What makes an antibody Fv a better binder of ribosomal protein bS16: a swap-by-swap walkthrough

The target is the small ribosomal subunit protein bS16 from a Planctomycetota bacterium.

Target sequence: MAVRIRLTRYGKKNRSYSRVAVFDSRSRRDGRYLECLGGYDPLVKDPAKKLTVNVERLQHWVRHGARPTPNLEKILEHCGVSLQSPPPAKAAPVKPSAKK

Starting antibody Fv, heavy (H:) and light (L:) chains, each numbered sequentially from its first residue: VH: QVQLQQPGAELVKPGASVKMSCKASGYTFIYYDITWVKQRPGQGLEWIGDIWPLYGETNYNEKFKSKATLTVDTSSSTAYMQLRSLTSEDSAVYYCARDYTGLDSSDESEDYWGQGTSVTVSS VL: DIVLTQSPVSLAVSLGQRATISCRASESVIKGRYIFVYWYQQKPGQAPKLLIYRASNLASGIPARFSGSGSRTDFTLTIHPVEADDVATYYCQQDVKGSVTFGGGTKLEIK

Backbone model:
């Protein structure tokens, strides 16, 4: 099933912020989203607060074939949000852990 | 285990205001809307409005725009509704509910309601 | 606002029989390919409980003896077989244009 992750202004007009949401690609753009992953407000001054997204759910959808729009991909990259879980570690050096 | 906790009862005088709480737990508050519903004794359900906690975005039933104000405090995972200029017609049970506006069946198939706050307006 | 008219206002049904509750919308509740009609059960002193979402889908934990059907403006909740635990008031709801309305309710009693 093809799905897209995109910004949408669900609800009232003339807002600076948008919902970051997952849509069924077969649905029209005026359809309801599958899941709301968070929000984006480009006018927020603090870069760390411009984007609020549930990274676990975002990565879940990406693993299952969801694709962000090009604009959202740029925003995610700029805000330092990874689209994929880290790959499984190879035989990397293991730091000693404190036992409790 | 998602829970929405509301105070059980409020006794208020005509003309006053009341602010009631809806404390959410068991889920991430900012990702779901909170919907408020009125039910007068022996009567049906009436939608008041909803709020998205992340940005405080509200959507009101036109009938309630001059009566109700919806707010949130995200640091305490609590939604609030203030009713003003109370009359006997405001005596009702007021419910909050977690509103899922998406189409994902794993979330949409579940709903969670508070047990309601009974507001009694008496002189 | 979309007006939802439920019928009957009340009904009495013998245990094991079929109960049928109608909800008629004043205008279409379809947007895109989805129908935005919901059914709730409410017992005295309790909050409403979701039974059916998007016209025909069972909510989590709801027995299969509840079913929903319908199209465009005419919708039906069916309970078959009716059990004693089903004594309640039933409401339809729509949310197609971001303005929510409820039907007036239908009270189910055991005959």
């Amino acid at each position: 099933m093809a799905v897209r992750i995109r910004l949408t202004r669900y609800g009232k007009k003339n807002r600076s912020y948008s919902r970051v949401a997952v849509f069924d690609s077969r649905s029209r753009r005026d359809g309801r989203y599958l899941e709301c992953l968070g929000g984006y407000d480009p006018l927020v001054k603090d870069p760390a607060k411009k984007l609020t997204v549930n990274v676990e759910r975002l990565q879940h959808w990406v693993r299952h074939g969801a694709r962000p729009t090009p604009n959202l991909e740029k925003i995610l990259e700029h805000c330092g949000v990874s689209l994929q879980s880290p790959p499984p570690a190879k035989a990397a050096p293991v730091k000693p852990s404190a036992k409790k | 285990q998602v829970q929405l906790q509301q105070p059980g009862a409020e006794l208020v005088k005509p003309g006053a205001s009341v602010k009631m709480s809806c404390k959410a737990s068991g889920y991430t508050f900012i990702y779901y809307d909170i919907t408020w519903v009125k039910q007068r004794p022996g009567q049906g359900l009436e939608w008041i409005g909803d709020i998205w906690p992340l940005y405080g975005e509200t959507n009101y039933n036109e009938k309630f725009k001059s009566k109700a104000t919806l707010t949130v405090d995200t640091s305490s995972s609590t939604a609030y509704m203030q009713l003003r200029s109370l009359t006997s017609e405001d005596s009702a049970v007021y419910y909050c509910a977690r509103d899922y506006t998406g189409l994902d069946s794993s979330d949409e198939s579940e709903d969670y309601w508070g047990q309601g706050t009974s507001v009694t307006v008496s002189s | 606002d979309i007006v939802l008219t439920q019928s009957p206002v009340s009904l009495a049904v013998s245990l094991g029989q079929r109960a049928t509750i109608s909800c008629r919308a004043s205008e279409s509740v379809i947007k895109g390919r989805y129908i935005f009609v919901y059914w709730y059960q409410q017992k005295p002193g309790q909050a409403p409980k979701l039974l059916i979402y998007r016209a025909s889908n069972l909510a989590s934990g709801i027995p299969a003896r509840f079913s929903g059907s319908g199209s465009r403006t005419d919708f039906t909740l069916t309970i078959h077989p009716v059990e004693a635990d089903d004594v309640a008031t039933y409401y339809c709801q729509q949310d197609v244009k971001g303005s929510v309305t409820f039907g007036g309710g239908t009270k189910l009693e055991i005959k």

Every structure and binding effect described here was computed, not measured in a laboratory.

1. The first design carried one swap, H:Leu103Pro, in CDR-H3. In the starting design, Leu103 packed against the target's Arg32, Tyr33 and Leu34, and its backbone hydrogen-bonded to the backbones of Tyr33 and Leu34. Predicted outcome for H:Leu103Pro: a gain of affinity, so it became the running best. The new Pro103 had no steady contact with the target at all. Instead the whole modelled pose shifted: H:Tyr31 now also packed on the target's Thr52, and H:Trp52 reached its Tyr17 and Gly39. The benefit therefore probably came from those neighboring aromatics rather than from anything residue 103 did itself.

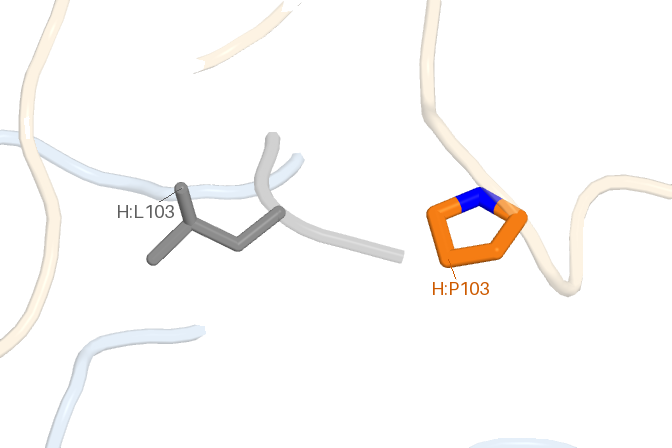
Close-up of H:Leu103Pro, with the old side chain in gray and the new one in orange (target residues are blue in these close-ups); the old binder is laid onto the new pose, and no target residue is close enough to be drawn. In every panel, a dashed line is a polar contact in that particular model; the text counts only contacts that most of the models share.

2. The next design combined H:Ser106Leu in CDR-H3 with L:Tyr34Ala in CDR-L1. Ser106 had only grazed the target's Arg57, while Tyr34 packed on its Asp24 and Leu34. Following H:Ser106Leu and L:Tyr34Ala, predicted binding to the target was greatly reduced, and the running best stayed as it was. The model gave no reliable placement for either new side chain, so there are no new contacts to read. One plausible factor is that alanine is far too small to replace the packing surface of a tyrosine, but the two swaps were not tested apart.

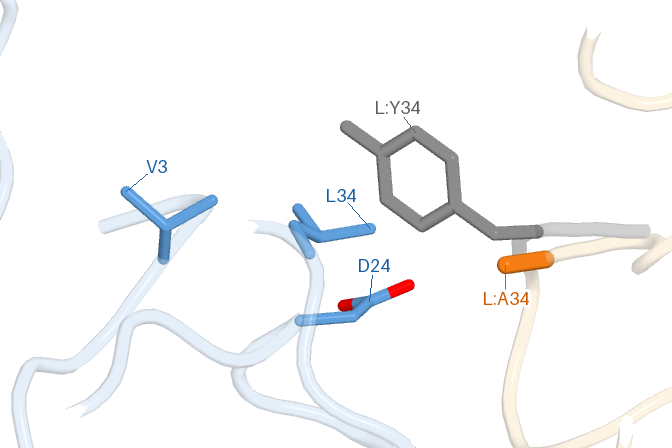
Close-up of L:Tyr34Ala, the variant laid onto the earlier design's pose, with the target's Val3, Asp24 and Leu34.

3. Two CDR-H2 swaps came next, H:Trp52Tyr and H:Tyr55His. Trp52 lay across the target's Tyr17, Arg19, Cys36, Gly38 and Gly39. Tyr55 packed on Tyr17 and Gly39, and its side chain hydrogen-bonded to the backbone of Tyr40. With H:Trp52Tyr and H:Tyr55His together, this binder is expected to bind the target much less tightly, so neither swap was kept. Again the predicted complex was too uncertain to show what the new residues touched. Both replacements are smaller than the originals, and lost aromatic surface may be part of the story, though the pair cannot say which position mattered more.

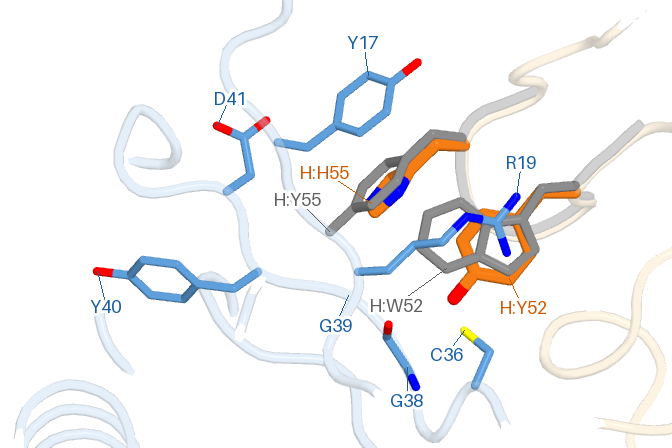
Close-up of H:Trp52Tyr and H:Tyr55His, the variant laid onto the earlier design's pose, with the target's Tyr17, Arg19, Cys36, Gly38, Gly39, Tyr40 and Asp41.

4. This design paired H:Tyr31Phe in CDR-H1 with L:Gly98Arg in CDR-L3. Tyr31 packed on the target's Leu37, Gly38, Thr52, Val53 and Asn54, and its side chain hydrogen-bonded to the backbones of Val53 and Asn54. Gly98 made only slight contact with Tyr10. Binding to the target was what was assessed for the H:Tyr31Phe and L:Gly98Arg variant, and it was predicted to bind more strongly than the running best, whose place it took. Phe31 gave up the hydrogen bonds but still packed on Gly38, Thr52, Val53 and Asn54. Arg98 packed on Tyr10, despite sitting near the like-charged Arg19. The longer arginine probably supplied contact that glycine, with no side chain, could not, but the gain belongs to the pair.

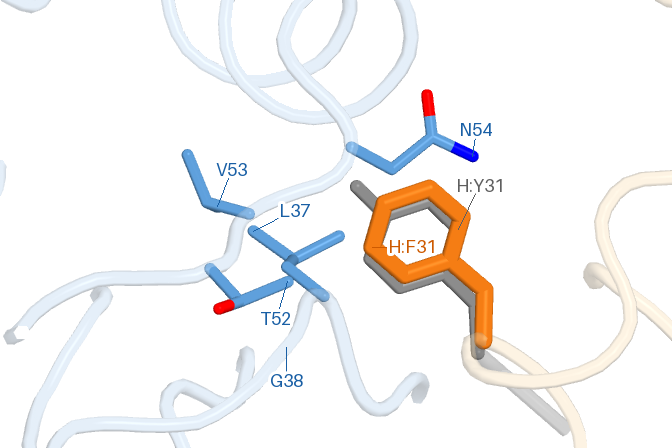
Close-up of H:Tyr31Phe with the target's Leu37, Gly38, Thr52, Val53 and Asn54.

5. Here H:Asp104Leu in CDR-H3 went in with L:Lys31Asp in CDR-L1. Asp104 had no steady contact with the target. Lys31 formed a salt bridge with the target's Asp30 and packed on its Arg32. Predicted outcome for H:Asp104Leu with L:Lys31Asp: a gain of affinity, and both swaps were carried forward. Leu104 packed on the target's Trp61 and His64. Asp31 packed on Ser27 and Gly31, and its side chain hydrogen-bonded to Ser27 and to the backbone of Arg32. Elsewhere, H:Glu108 formed a salt bridge with Arg57, and the side chain of L:Arg54 hydrogen-bonded to the backbone of Leu34. A short polar side chain seems to suit the spot by Ser27, though this design alone does not separate the two swaps.

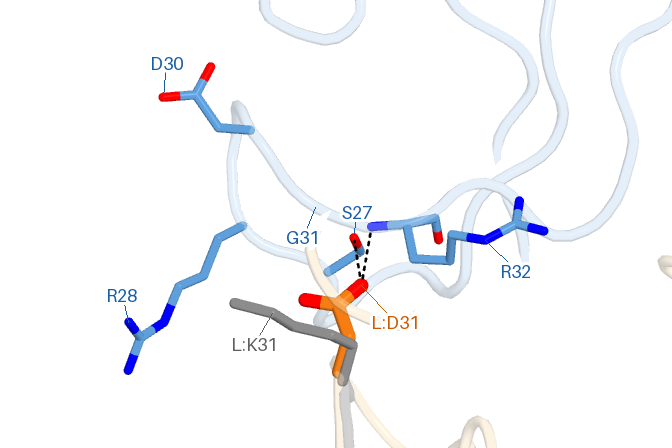
Close-up of L:Lys31Asp with the target's Ser27, Arg28, Asp30, Gly31 and Arg32.

6. The next design put two earlier residues back: H:Phe31Tyr and L:Asp31Lys. Phe31 was packing on the target's Thr52, Val53 and Asn54, and Asp31 had the Ser27, Gly31 and Arg32 contacts just described. Following H:Phe31Tyr and L:Asp31Lys, predicted binding was reduced, and the running best kept its phenylalanine and aspartate. Tyr31 held the same packing, added Gly38, and hydrogen-bonded through its side chain to the backbone of Val53. Lys31 returned to its salt bridge with Asp30 and its packing on Arg32. Since the heavy-chain contacts looked no poorer, the lost light-chain hydrogen bonds are the likelier cause, though this is not proven by a paired change.

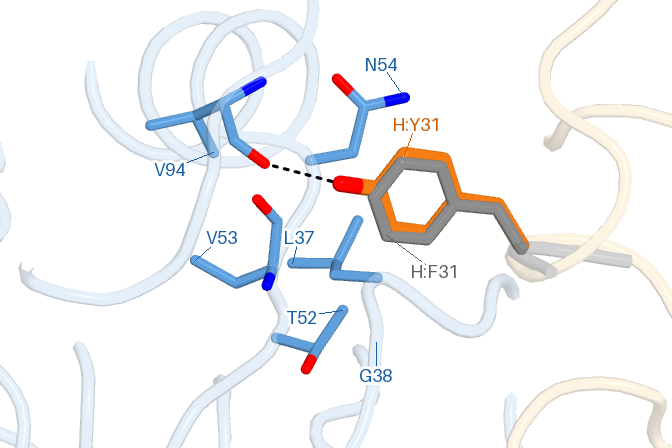
Close-up of H:Phe31Tyr with the target's Leu37, Gly38, Thr52, Val53, Asn54 and Val94.

7. Two conservative swaps followed, H:Glu57Asp in CDR-H2 and L:Asp95Asn in CDR-L3. Glu57 packed on the target's Tyr17. Asp95 formed a salt bridge with Arg32 and also hydrogen-bonded to it through its own backbone. With H:Glu57Asp and L:Asp95Asn, this binder is expected to bind the target about as tightly as the running best, which was left unchanged. Asp57 packed on Lys12 and Tyr17, hydrogen-bonded to Tyr17 and formed a salt bridge with Arg15. Asn95 only packed on Arg32. L:Asp31 gained a hydrogen bond to the backbone of Arg28, while H:Leu104 lost its packing on His64. The new salt bridge at 57 may have offset the one lost at 95.

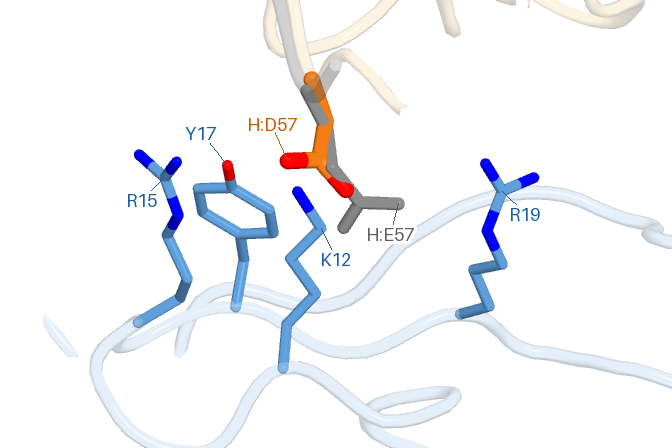
Close-up of H:Glu57Asp with the target's Lys12, Arg15, Tyr17 and Arg19.

8. Neighboring CDR-H3 residues changed in this design: H:Pro103Tyr and H:Leu104Val. Pro103 sat at the edge of contact with the target's Glu35, Arg57 and Trp61, and Leu104 packed on Trp61 and His64. Binding to the target was assessed for the H:Pro103Tyr and H:Leu104Val variant, which was predicted to bind about as strongly as the running best, so nothing was carried forward. Tyr103 now packed on Trp61, whereas Val104 had no steady contact. The larger aromatic residue may simply have taken over the surface that the shorter valine gave up.

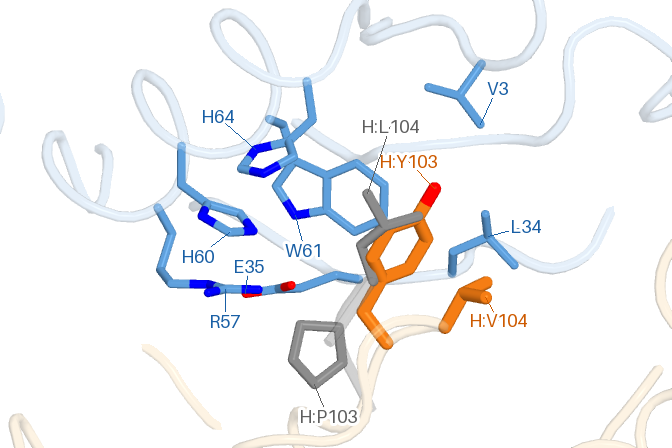
Close-up of H:Pro103Tyr and H:Leu104Val with the target's Val3, Leu34, Glu35, Arg57, His60, Trp61 and His64.

9. A single CDR-H3 swap, H:Tyr100Asn, was next. Tyr100 had no steady contact with the target in the running best. Predicted outcome for H:Tyr100Asn: no real change in affinity, and the running best stood. Asn100 made no steady contact either, which probably explains the indifference.

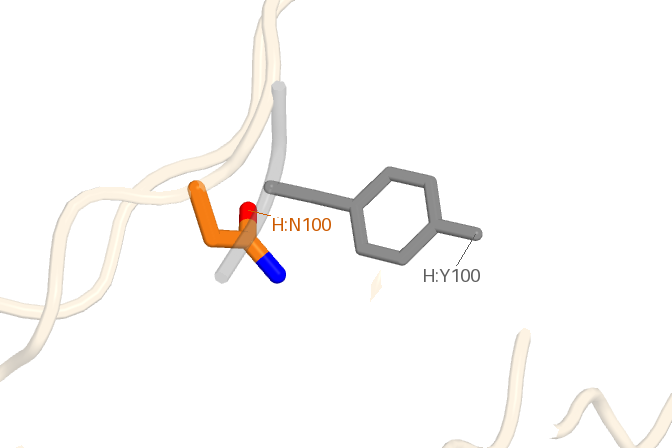
Close-up of H:Tyr100Asn; no target residue is close enough to be drawn.

10. This design joined H:Phe31Asn with L:Arg98Gly. Phe31 packed on the target's Thr52, Val53 and Asn54. Arg98 packed on Tyr10, close to the like-charged Arg19. Following H:Phe31Asn and L:Arg98Gly, predicted binding to the target was greatly reduced, and both swaps were dropped. Neither Asn31 nor Gly98 kept a steady contact. H:Leu104 also lost its packing on His64, and H:Glu108 its salt bridge with Arg57. Asparagine has no aromatic ring to cover Thr52 and Val53, which likely hurt, but the missing arginine may have contributed too.

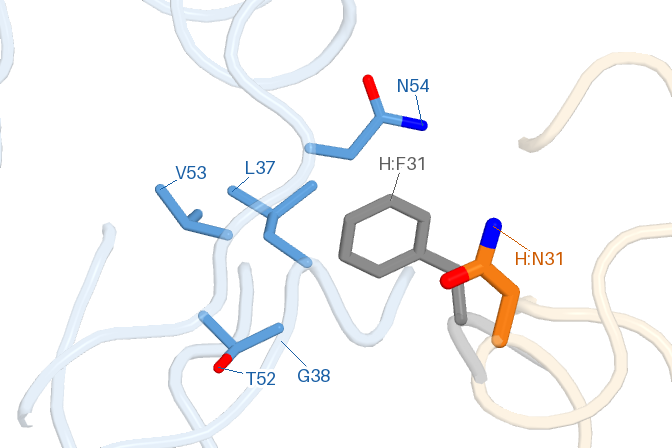
Close-up of H:Phe31Asn with the target's Leu37, Gly38, Thr52, Val53 and Asn54.

11. H:Phe31Tyr came back, this time with H:Leu104Ser. Phe31 had its usual packing on the target's Thr52, Val53 and Asn54, and Leu104 packed on Trp61 and His64. With H:Phe31Tyr and H:Leu104Ser, this binder is expected to bind about as tightly as the running best, which did not change. Tyr31 kept all of that packing, and its side chain hydrogen-bonded to the backbones of Val53 and Asn54. Ser104 came only marginally near His60 and Trp61, and the salt bridge between H:Glu108 and Arg57 disappeared. The tyrosine's added hydrogen bonds may have made up for what was lost in CDR-H3.

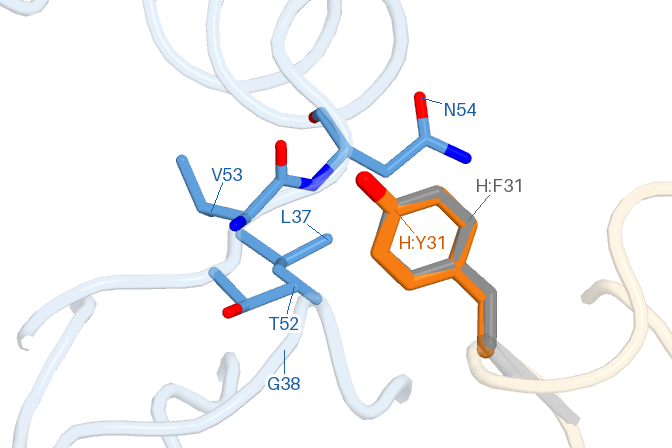
Close-up of H:Phe31Tyr with the target's Leu37, Gly38, Thr52, Val53 and Asn54.

12. L:Asp31Asn was tested by itself. Asp31 packed on the target's Ser27 and Gly31, with side-chain hydrogen bonds to Ser27 and to the backbone of Arg32. Binding to the target was assessed for the L:Asp31Asn variant, and it was predicted to bind about as strongly as the running best, which kept its aspartate. Asn31 preserved all of those contacts and added a hydrogen bond to the backbone of Arg28. Nearby, H:Phe31 gained packing on Gly38, H:Asp99 formed a salt bridge with Arg32, and L:Asp95 swapped its backbone hydrogen bond to Arg32 for packing on it. Hydrogen-bonding ability, more than negative charge, seems to be what this spot uses.

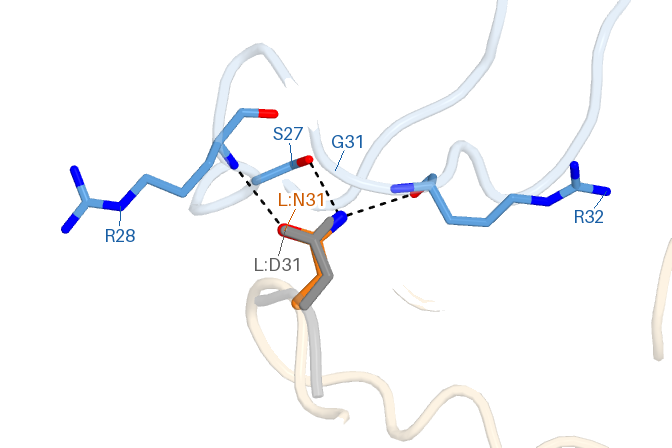
Close-up of L:Asp31Asn with the target's Ser27, Arg28, Gly31 and Arg32.

13. This design combined H:Tyr55Gln with L:Asp95Phe. Tyr55 packed on the target's Tyr17, Gly39 and Asp41, and its side chain hydrogen-bonded to the backbone of Tyr40. Asp95 held Arg32 by a salt bridge and a backbone hydrogen bond. Predicted outcome for H:Tyr55Gln with L:Asp95Phe: a loss of affinity, so the running best was retained. Gln55 packed only on Tyr17, and Phe95 only on Arg32. H:Asp99 picked up a salt bridge with Arg32, and L:Asp31 a hydrogen bond to the backbone of Arg28, evidently not enough to compensate. Glutamine lacks the aromatic ring of tyrosine, a likely handicap here, but Phe95 may share the blame.

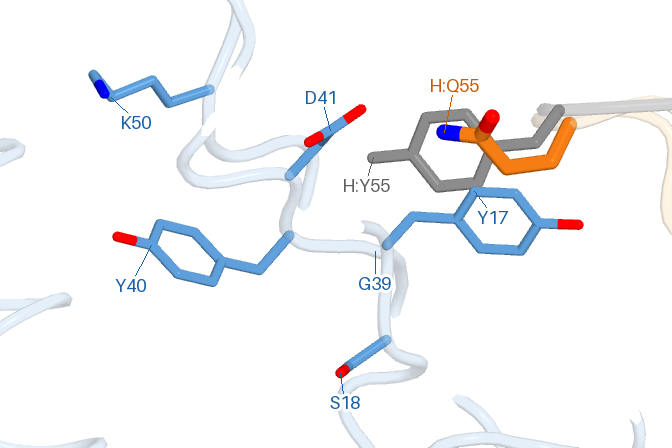
Close-up of H:Tyr55Gln with the target's Tyr17, Ser18, Gly39, Tyr40, Asp41 and Lys50.

14. H:Leu54Tyr, in CDR-H2, was another lone swap. Leu54 packed on the target's Thr52. Following H:Leu54Tyr, predicted binding was reduced, and leucine stayed. On paper Tyr54 did more: it packed on Gly39 and Thr52 and hydrogen-bonded to Thr52, while H:Phe31 gained Gly38 and H:Pro103 gained Trp61. Against that, H:Tyr55 lost its packing on Gly39 and H:Leu104 lost His64. The contacts do not settle the matter, but the bulkier ring may have crowded Tyr55 away from Gly39.

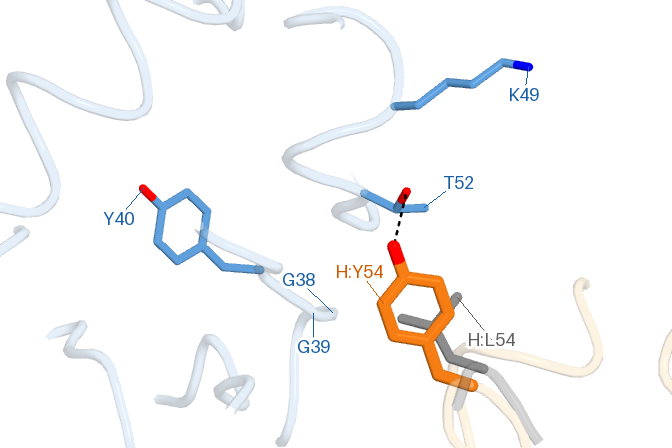
Close-up of H:Leu54Tyr with the target's Gly38, Gly39, Tyr40, Lys49 and Thr52.

15. L:Arg33His changed one CDR-L1 residue. Arg33 packed on the target's Ala2, Asp24 and Arg26, formed a salt bridge with Asp24, and hydrogen-bonded to the backbone of Ala2 through its side chain and to Asp24 through its own backbone. It also sat close to the like-charged Arg26. With L:Arg33His, this binder is expected to bind about as tightly as the running best, which went on unchanged. His33 kept the backbone hydrogen bond to Asp24, hydrogen-bonded to Asp24 and Arg26, and packed on both. Arginine's attraction to Asp24 may have been largely cancelled by repulsion from Arg26, so little was lost.

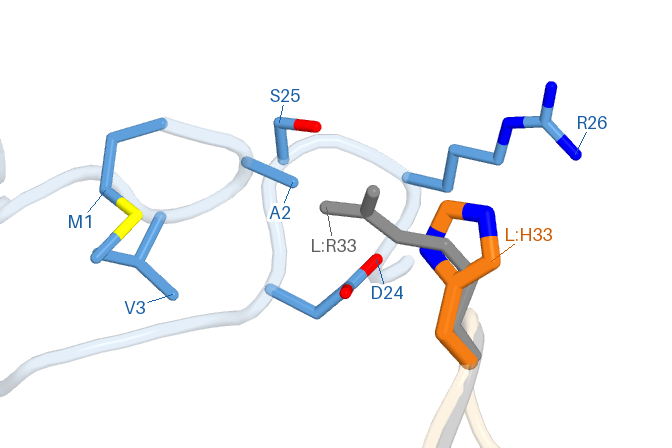
Close-up of L:Arg33His with the target's Met1, Ala2, Val3, Asp24, Ser25 and Arg26.

16. The same position was then changed to proline, L:Arg33Pro, with Arg33 making the contacts just listed. Binding to the target was assessed for the L:Arg33Pro variant, and it was predicted to bind about as strongly as the running best, which again stayed put. Pro33 merely packed on Asp24 and Arg26. H:Pro103 gained packing on Trp61 and L:Asp31 a hydrogen bond to the backbone of Arg28, while H:Leu104 lost His64. The same balance of charges around Arg33 could explain why even an uncharged residue cost nothing noticeable.

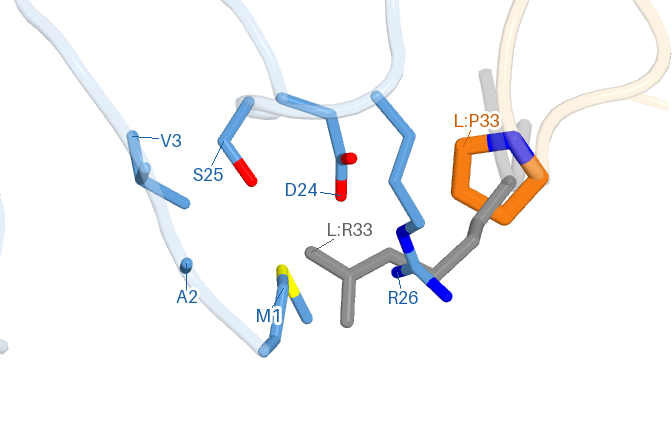
Close-up of L:Arg33Pro with the target's Met1, Ala2, Val3, Asp24, Ser25 and Arg26.

The overall best was therefore the design from paragraph 5, carrying H:Tyr31Phe, H:Leu103Pro, H:Asp104Leu, L:Lys31Asp and L:Gly98Arg. It was predicted to bind far better than the starting design.

Best design, heavy and light chains: VH: QVQLQQPGAELVKPGASVKMSCKASGYTFIFYDITWVKQRPGQGLEWIGDIWPLYGETNYNEKFKSKATLTVDTSSSTAYMQLRSLTSEDSAVYYCARDYTGPLSSDESEDYWGQGTSVTVSS VL: DIVLTQSPVSLAVSLGQRATISCRASESVIDGRYIFVYWYQQKPGQAPKLLIYRASNLASGIPARFSGSGSRTDFTLTIHPVEADDVATYYCQQDVKRSVTFGGGTKLEIK

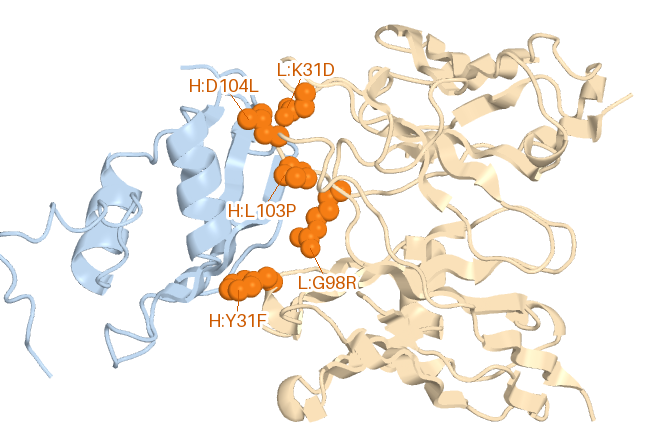
The whole final complex, with the target in pale blue, the binder in pale orange, and the side chains that differ from the start shown as orange spheres.

So what does this target want? The predictions favor an aromatic residue at H:31, over the target's Thr52, Val53 and Asn54. Phenylalanine and tyrosine both look workable, and asparagine is best avoided, although it was tried only alongside another swap. In CDR-H2, keep H:Trp52 and H:Tyr55 against Tyr17 and the Gly38 to Tyr40 stretch; every design that replaced them was predicted to be worse, always in combination. Keep leucine at H:54, where tyrosine alone was unfavorable.

On the light chain, L:31 favors a short side chain that can hydrogen-bond to Ser27 and the backbone of Arg32. Aspartate and asparagine looked equivalent, while lysine appears the poorer choice, with some doubt because of its partner swap. L:Tyr34 and L:Arg98 are worth keeping on the same cautious terms.

In CDR-H3, proline at H:103 was favored over leucine, but leucine at H:104 does not look essential, since valine and serine each held level in company with another swap. H:100 and L:33 tolerated everything tried, so they look like better places to adjust other properties than to seek affinity.